# A nanobody against a Bacteroidota flavin reductase family protein

The surface covered by this nanobody was mostly loops, bordered by helix and a little strand, on a flavin reductase family protein from Bacteroidota. Every structure and outcome here was computed, so any verdict on binding is a prediction about the interface rather than a measurement.

Target sequence: MKEINPLELKLNIFDEIGKKGFLLASGNATNHNSMTVGWASIGYLWRKPMMFVYVRPQRYTYEFMEKNEYFSVNFFHEKYNDVLQLFGTKSGRDIDKMHPQKISPKFFENKVIFYNEAEMVFICRKVYIEDLKPENFFDKTFLKNYPLHDFHRIYYGEIETIFEP

Starting binder: EVQLQASGGGFVQPGGSLRLSCAASGSISVFEIIGWFRQAPGKEREFVSAIELNRDGKSYYADSVKGRFTISRDNSKNTVYLQMNSLRAEDTATYYCAPRNYSDFGGNEDYWGQGTQVTVSS

Folding the sequences together gives this model.
């Protein structure tokens, strides 16, 4: 396990997030869930490195994000794209994401699970939330992403640890 | 990869009915939600209806079609249906079905396929 200093992070976020996607996970060793996400932001706010993740309210992972203090963001090599497709199209309500094939959930320091096969893991502490509101869209064409009116909740996560498993 | 194919379009008079089919090349249970969209010439693609393929089976409708269109599924045939009643001229469009994944409905433009034409003409 190789810990990465945030100031030395080398990551093309448009490639990793926009092209590949990642697993968003929350929960502990006995009760956890994850889903594939293709939308996120990384930045700096309140003098802290920050991860912003966007979750629709009807996702099973939303329930875990609401209840747990920590979440992890897990980036994978493209040879795991079949796992990302499965976790992006199937709910943990309908399949057993606690015992997946090809990837291995591990528990990080009494905080949150992550996946041992990830190329890079971000351990994030949830510090704030905000909901996207339809009245706040200056460009109304983006409202076409919400035909079900299931606007994303934005989870603000302080990045505490970055590592390569 | 499971693909979706829309079919069942045609010509119909105002007030008529058509049933569209969205057939999967494999199990539709690999998808969380399947939606119907339509695009008239010179207009942007717009949402029509969607159905959750989980245990709850919740259905969604655009305001313009509520009460006239009904979405349903047949898991044994791996198909989602859109029953369109009381059709109007403004329903004329190419109809597409697409799953929602982590990139949202249709993902990139390539996922929309050819669709099926519905023409409502007096």
């Amino acid at each position: 396990m190789k810990e990465i200093n945030p100031l030395e992070l080398k990551l093309n976020i448009f490639d990793e997030i926009g092209k590949k996607g990642f697993l968003l996970a929350s929960g502990n060793a006995t009760n956890h869930n994850s889903m594939t996400v293709g939308w996120a932001s990384i930045g700096y706010l309140w003098r802290k490195p920050m991860m912003f993740v966007y979750v629709r309210p009807q996702r099973y992972t939303y329930e875990f994000m609401e209840k747990n203090e920590y979440f992890s963001v897990n980036f994978f090599h493209e040879k795991y794209n079949d796992v990302l497709q499965l976790f992006g199209t199937k709910s943990g309500r309908d399949i057993d994401k606690m015992h997946p094939q090809k990837i291995s959930p591990k528990f990080f320091e009494n905080k949150v699970i992550f996946y041992n096969e990830a190329e890079m893991v971000f351990i994030c502490r949830k510090v704030y939330i905000e909901d996207l509101k339809p009245e706040n869209f200056f460009d109304k064409t983006f409202l076409k992403n919400y035909p079900l009116h299931d606007f994303h909740r934005i989870y603000y996560g302080e990045i505490e640890t970055i590592f390569e498993p | 990869e499971v693909q979706l194919q829309a079919s069942g379009g045609g010509f119909v008079q105002p007030g008529g009915s058509l049933r569209l089919s969205c057939a999967a090349s494999g199990s539709i249970s690999v998808f969380e939600i399947i939606g119907w969209f339509r695009q008239a010439p010179g207009k942007e693609r717009e949402f029509v209806s969607a159905i959750e393929l989980n245990r709850d089976g919740k259905s969604y409708y655009a305001d313009s079609v509520k009460g006239r269109f009904t979405i349903s599924r047949d898991n044994s045939k791996n198909t989602v249906y859109l029953q369109m009643n009381s059709l109007r001229a403004e329903d004329t469009a190419t109809y597409y079905c697409a799953p929602r994944n982590y990139s949202d409905f249709g993902g990139n433009e390539d996922y929309w396929g050819q669709g099926t034409q519905v023409t409502v003409s007096s």

Numbering runs sequentially along each chain and follows no antibody scheme. Every replacement was made in the binder, and each variant was compared with the parent sequence, meaning the best design up to that point.

At the start, the binder's E32, R100 and D104 formed salt bridges with the target's R59, D150 and R56, respectively. Framework residues F47 and Y60 rested against the target's L148.

## G106F

G106F, in CDR3, ranked lower than the parent sequence and was dropped. The glycine had made no consistent target contact, yet with phenylalanine the binder could not be placed reliably. The loop may have needed glycine's small size or backbone freedom.

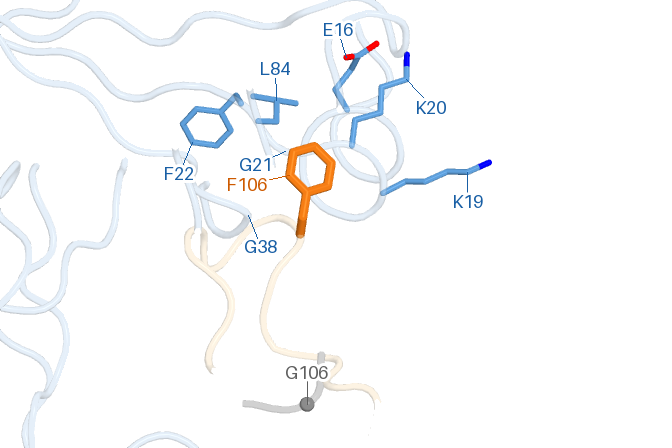
G106F laid onto the earlier pose near target K19, K20, G21 and G38, with the old side chain gray, the new one orange and target residues blue. Dashes in these pictures mark polar contacts in a single prediction; the text goes by what most predictions agree on, which may be fewer bonds.

## E32M

With E32M, in CDR1, the design ranked far lower. Glutamate had formed a salt bridge with the target's R59, which neutral methionine cannot do, and the variant's pose was uncertain. That charge pair may have helped position the starting binder, and E32 stayed.

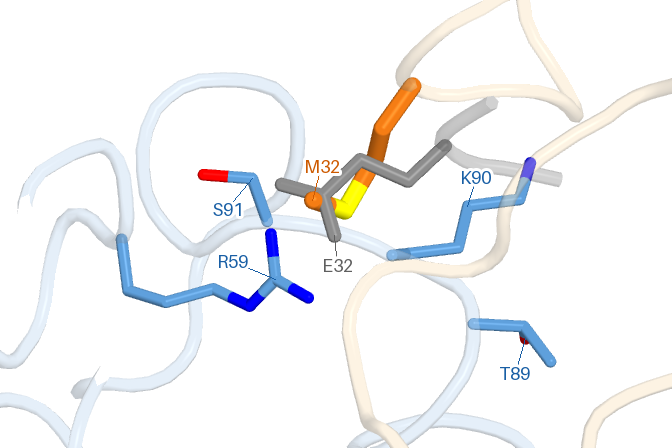
E32M beside target R59, T89, K90 and S91.

## R100Y

R100Y ranked higher and became the parent sequence. This CDR3 arginine had paired with the target's D150, but also sat near the like charges of R56 and R59. Tyrosine hydrogen-bonded to R56 and D150 and lay against both, as well as P147 and L148. A neutral ring with a hydroxyl probably suited this mixed patch by supplying polar and nonpolar contact without repulsion.

The pose shifted too. The binder's P99 reached target T89 and its N101 hydrogen-bonded to target R59, while its Y102 left target T36 and G88.

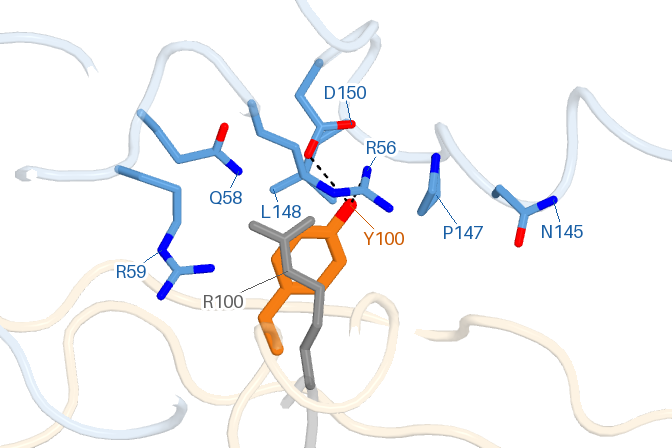
R100Y among target R56, R59, P147, L148 and D150.

## F31Y

Next, F31Y in CDR1 ranked higher and was carried forward. Both rings lay against the target's T89 and K90, so the local contacts did not explain the gain. Elsewhere, the binder's D104 acquired a hydrogen bond to target W39, perhaps through a small loop adjustment.

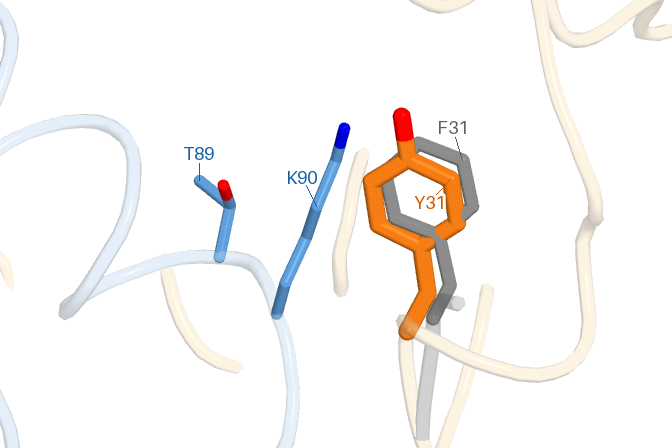
F31Y beside target T89 and K90.

## Y100R/N101Q

The pair Y100R/N101Q ranked far lower and was discarded. Arginine recovered the salt bridge to target D150 and bonded to the backbone of N145, but it again sat near R56 and lacked tyrosine's contact with P147 and L148. Glutamine still touched target R59 without asparagine's hydrogen bond. The result agreed with the earlier preference for Y100, although either replacement could have contributed.

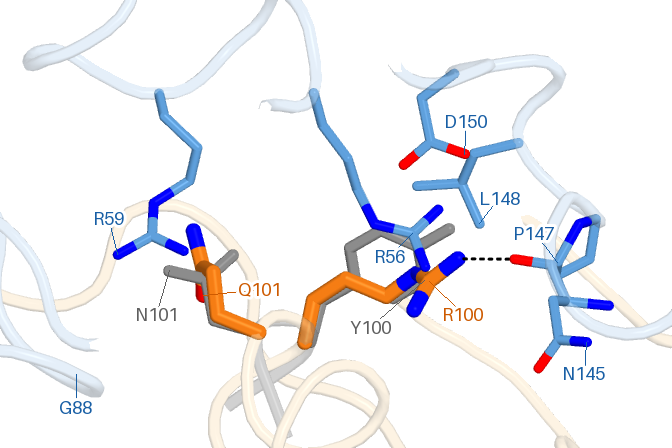
Y100R/N101Q near target R56, R59, N145, P147, L148 and D150.

## Y111T

Y111T, at the end of CDR3, ranked lower, so tyrosine stayed. Its ring had rested on the target's Q85, whereas the shorter threonine found no lasting partner. Despite gains elsewhere, including a salt bridge from binder E44 to target K144, the binder's P99 left target T89 and its N101 lost the bond to R59. The ring may have steadied the wider loop.

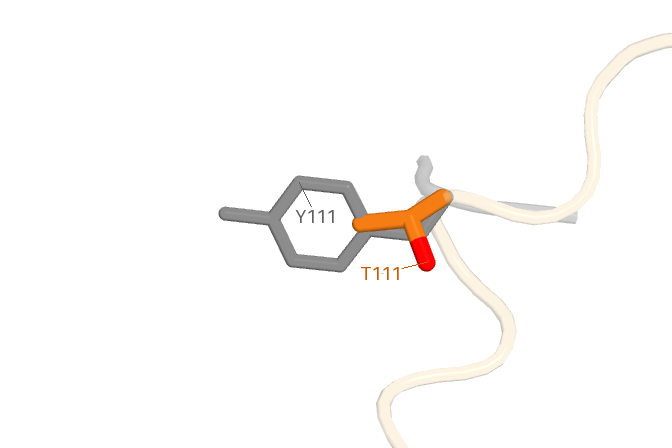
Y111T with the old binder laid onto the new pose and no target residue near enough to draw.

## N101Y/F105L

Together, N101Y/F105L ranked higher, giving a new parent sequence. Y101 exchanged asparagine's hydrogen bond to target R59 for broader contact across R56, Q58 and R59. Aromatic rings can sit well against arginine's flat, charged end. L105 kept phenylalanine's contact with target T36 and added G88. Both changes plausibly improved the fit, and neither was tested alone.

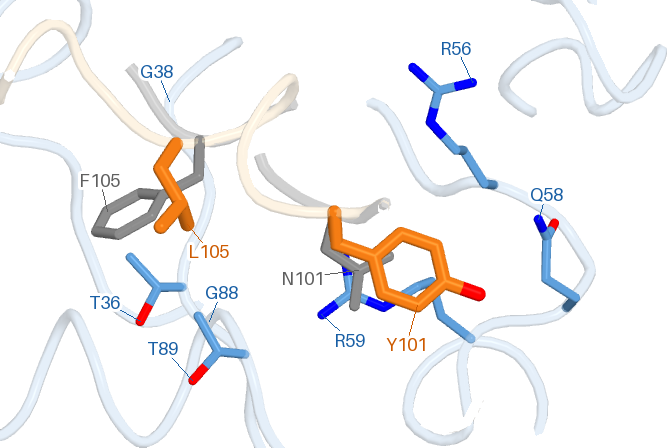
N101Y/F105L near target T36, R56, Q58, R59 and G88.

## S103T

S103T ranked about level with the parent sequence and was not adopted. Serine had only grazed the target's W39 and R56, while threonine hydrogen-bonded to R56. The binder's V30 also gained contacts with target S91 and I95. These additions brought no clear predicted benefit.

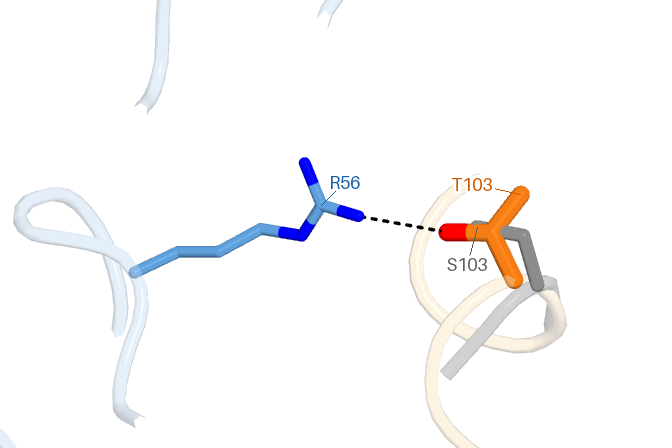
S103T beside target R56.

## Y101D/D104Q

The variant Y101D/D104Q ranked lower and was set aside. D101 formed salt bridges with the target's R56 and R59 but lost tyrosine's contact with Q58. Q104 hydrogen-bonded to target H152, giving up aspartate's salt bridge to R56 and backbone bond to G38. The binder's G107 also lost its backbone bond to target G18. Moving the negative charge apparently did not repay the loss of the ring and these anchors.

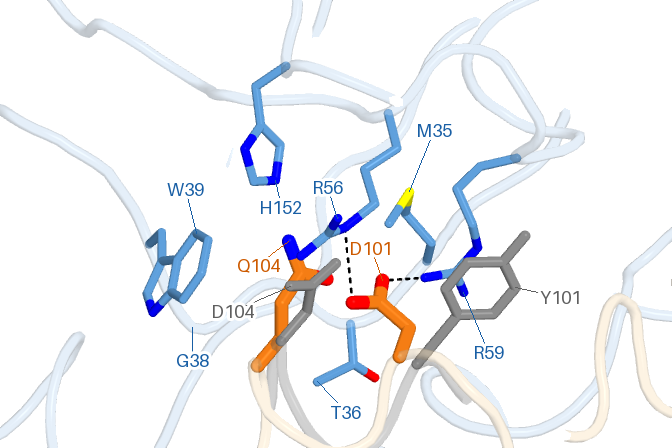
Y101D/D104Q near target G38, R56, R59 and H152.

## Y31F/Y101V

Y31F/Y101V also ranked lower, leaving the parent sequence unchanged. Either ring at binder position 31 touched the target's K90. V101 reached target R59 and G88 but no longer covered R56 and Q58. That loss could have mattered, but so could the return to F31, which had already ranked below Y31.

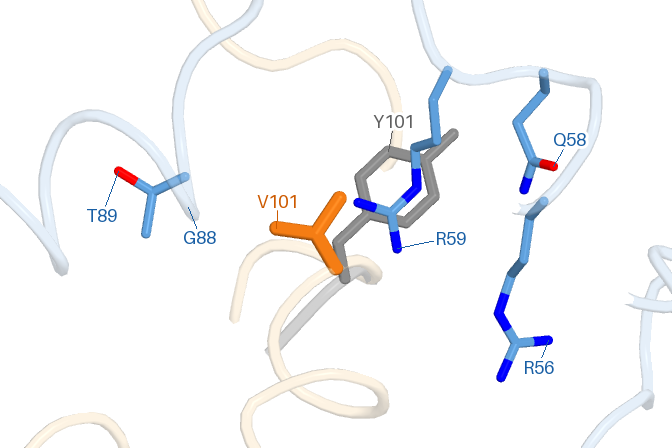
Y101V near target R56, Q58, R59 and G88.

## Y100I/L105N

With Y100I/L105N the design ranked far lower and was rejected. No dependable pose emerged, so the new contacts were unknown. Isoleucine could not supply tyrosine's hydrogen bonds to target R56 and D150, and polar asparagine replaced a leucine that had rested on T36 and G88. Either loss might have unsettled the interface.

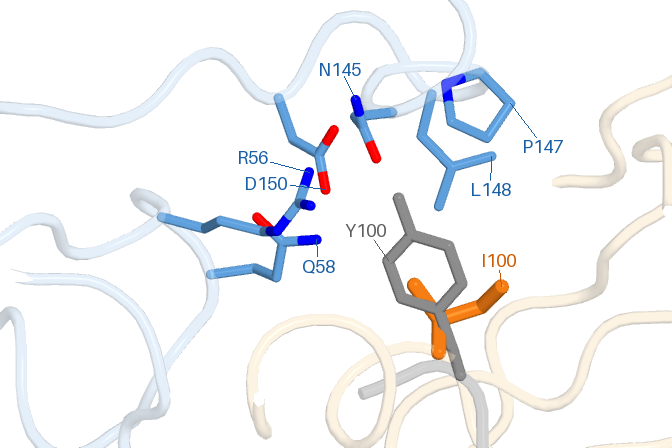
Y100I near target R56, P147, L148 and D150.

## Y102T/G107D

Y102T/G107D ranked higher and became the parent sequence. Y102 had hydrogen-bonded to the target's Q85 and leaned on T89, whereas threonine only brushed T89. D107 kept glycine's backbone bond to target G18 but lost the one to K19. The contacts did not explain the gain. An acid near the target's lysines or a better loop shape might have helped, but neither replacement was isolated.

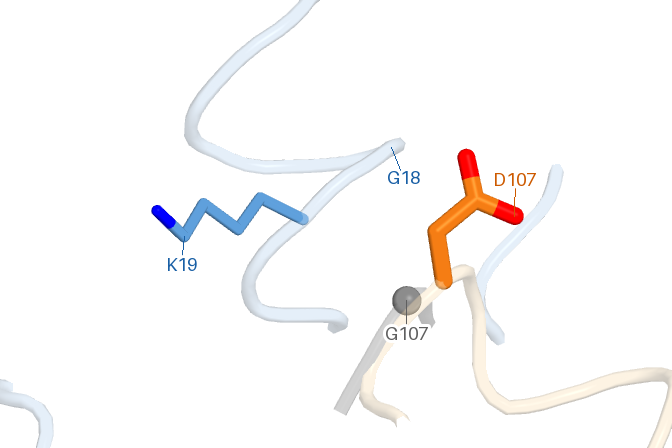
G107D beside target G18 and K19.

## S29E/G106F

S29E/G106F ranked far lower and was dropped. In CDR1, serine had lightly touched the target's D94, while glutamate held no contact. G106 had skimmed target G18 and G38, but F106 lay against T89 in a shifted pose. The binder's Y31 and P99 both lost T89, suggesting that the new ring competed for their place.

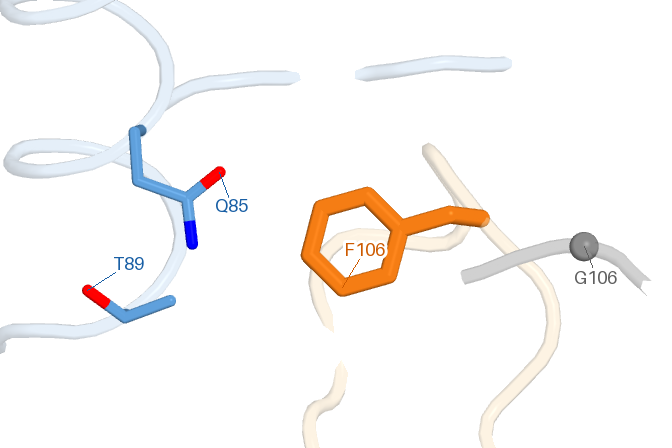
G106F near target Q85 and T89, with the old binder laid onto the new pose.

## P99L

On its own, P99L ranked far lower, and proline was retained. This CDR3 residue had rested against the target's T89, but the leucine variant settled into no reliable pose. Proline restricts the backbone, so it may have held neighboring Y100 and Y101 in place in a way that the larger, more flexible leucine could not.

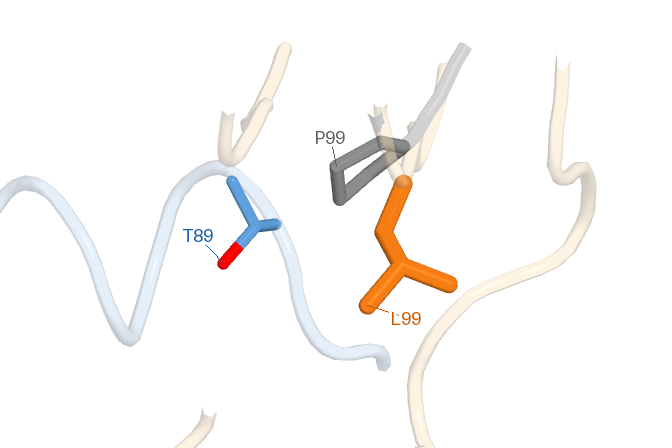
P99L laid onto the earlier pose beside target T89.

## N54I/G106F

The combination N54I/G106F likewise ranked far lower and was not kept. In CDR2, isoleucine lost asparagine's faint contact with target D94. F106 now met target K20 and G21, while the backbone bonds from binder D104 to target G38 and from binder D107 to target G18 disappeared. The ring may have pried the loop away, though N54I could have shared the cost.

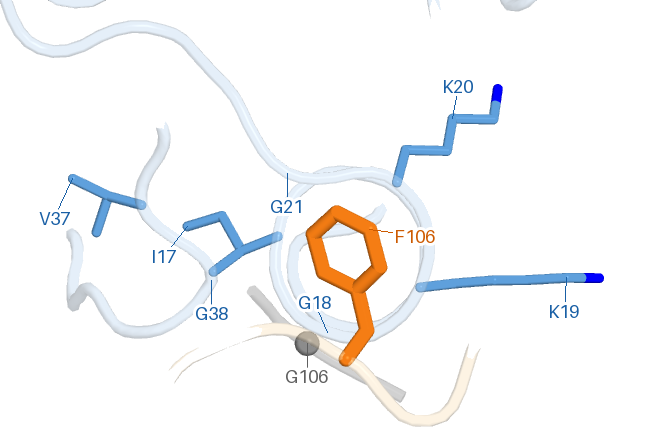
G106F near target G18, K19, K20, G21 and G38.

## I34V/G106F

I34V/G106F fell far below the parent sequence and was discarded. Neither side chain at CDR1 position 34 had a lasting target contact. The pose shifted, placing F106 against target Q85, G88 and T89, while the binder's V30 left target K90 and its Y31 left T89 and K90. I34V might have altered the binder's own packing, but every variant carrying F106 had ranked lower, pointing to a poor fit for that ring.

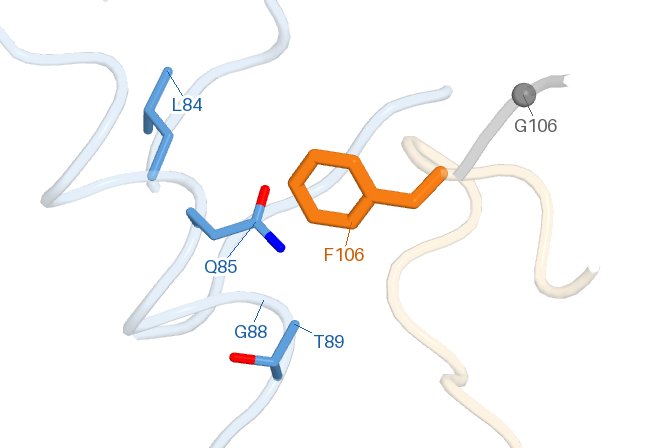
G106F near target L84, Q85, G88 and T89, with the old binder laid onto the new pose.

## V30L/Y31N

V30L/Y31N ranked about the same as the parent sequence, which stayed in place. L30 lost valine's contacts with target K90, D94 and I95 and its backbone bond to S91. N31 traded tyrosine's contacts with target T89 and K90 for a hydrogen bond to D94, which the binder's S29 also reached. The binder's E32 left target S91 and R93 to pair with K90. The new polar contacts may have roughly offset the losses.

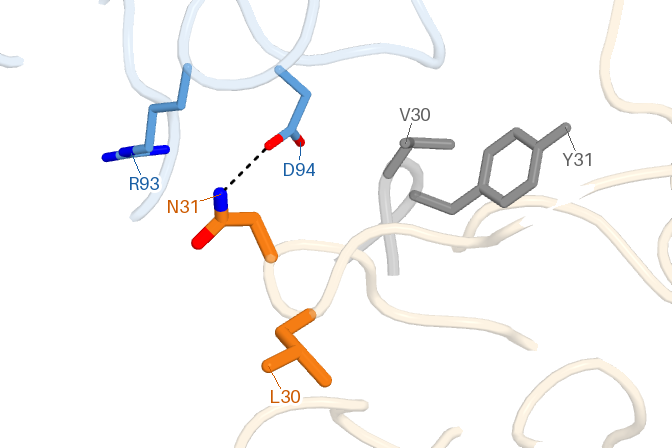
V30L/Y31N near target R93 and D94, with the old binder laid onto the new pose.

## What this target wants from a binder

The best design carried F31Y/R100Y/N101Y/Y102T/F105L/G107D. It ranked far higher than the starting binder, and its interface was predicted with confidence.

Final binder: EVQLQASGGGFVQPGGSLRLSCAASGSISVYEIIGWFRQAPGKEREFVSAIELNRDGKSYYADSVKGRFTISRDNSKNTVYLQMNSLRAEDTATYYCAPYYTSDLGDNEDYWGQGTQVTVSS

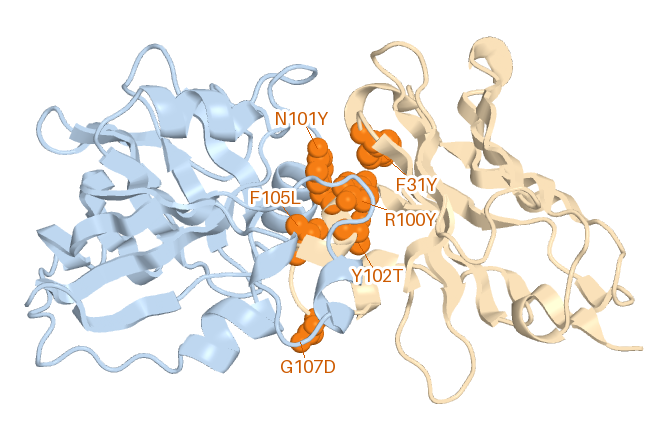
The final complex, with the target pale blue, the binder pale orange and side chains that differ from the start as orange spheres.

The predictions favor an interface centered on CDR3. The clearest preference is for tyrosine at binder position 100, bonding to target R56 and D150 while covering P147 and L148 alongside framework F47 and Y60. They also favor keeping P99 against target T89 and Y111 against Q85. Support for Y101 across target R56, Q58 and R59, acidic D104 at R56, nonpolar L105 at T36 and G88, and T102 with D107 comes only from paired replacements.

In CDR1, the predictions favor an acid at position 32, which ended beside target S91 and R93. They prefer tyrosine to phenylalanine at 31, although a more polar arrangement of this loop ranked about equally. They disfavor arginine at 100 beside the target's arginines, leucine in place of P99, and phenylalanine at 106, where glycine appears to leave room for the loop's backbone bonds to the target.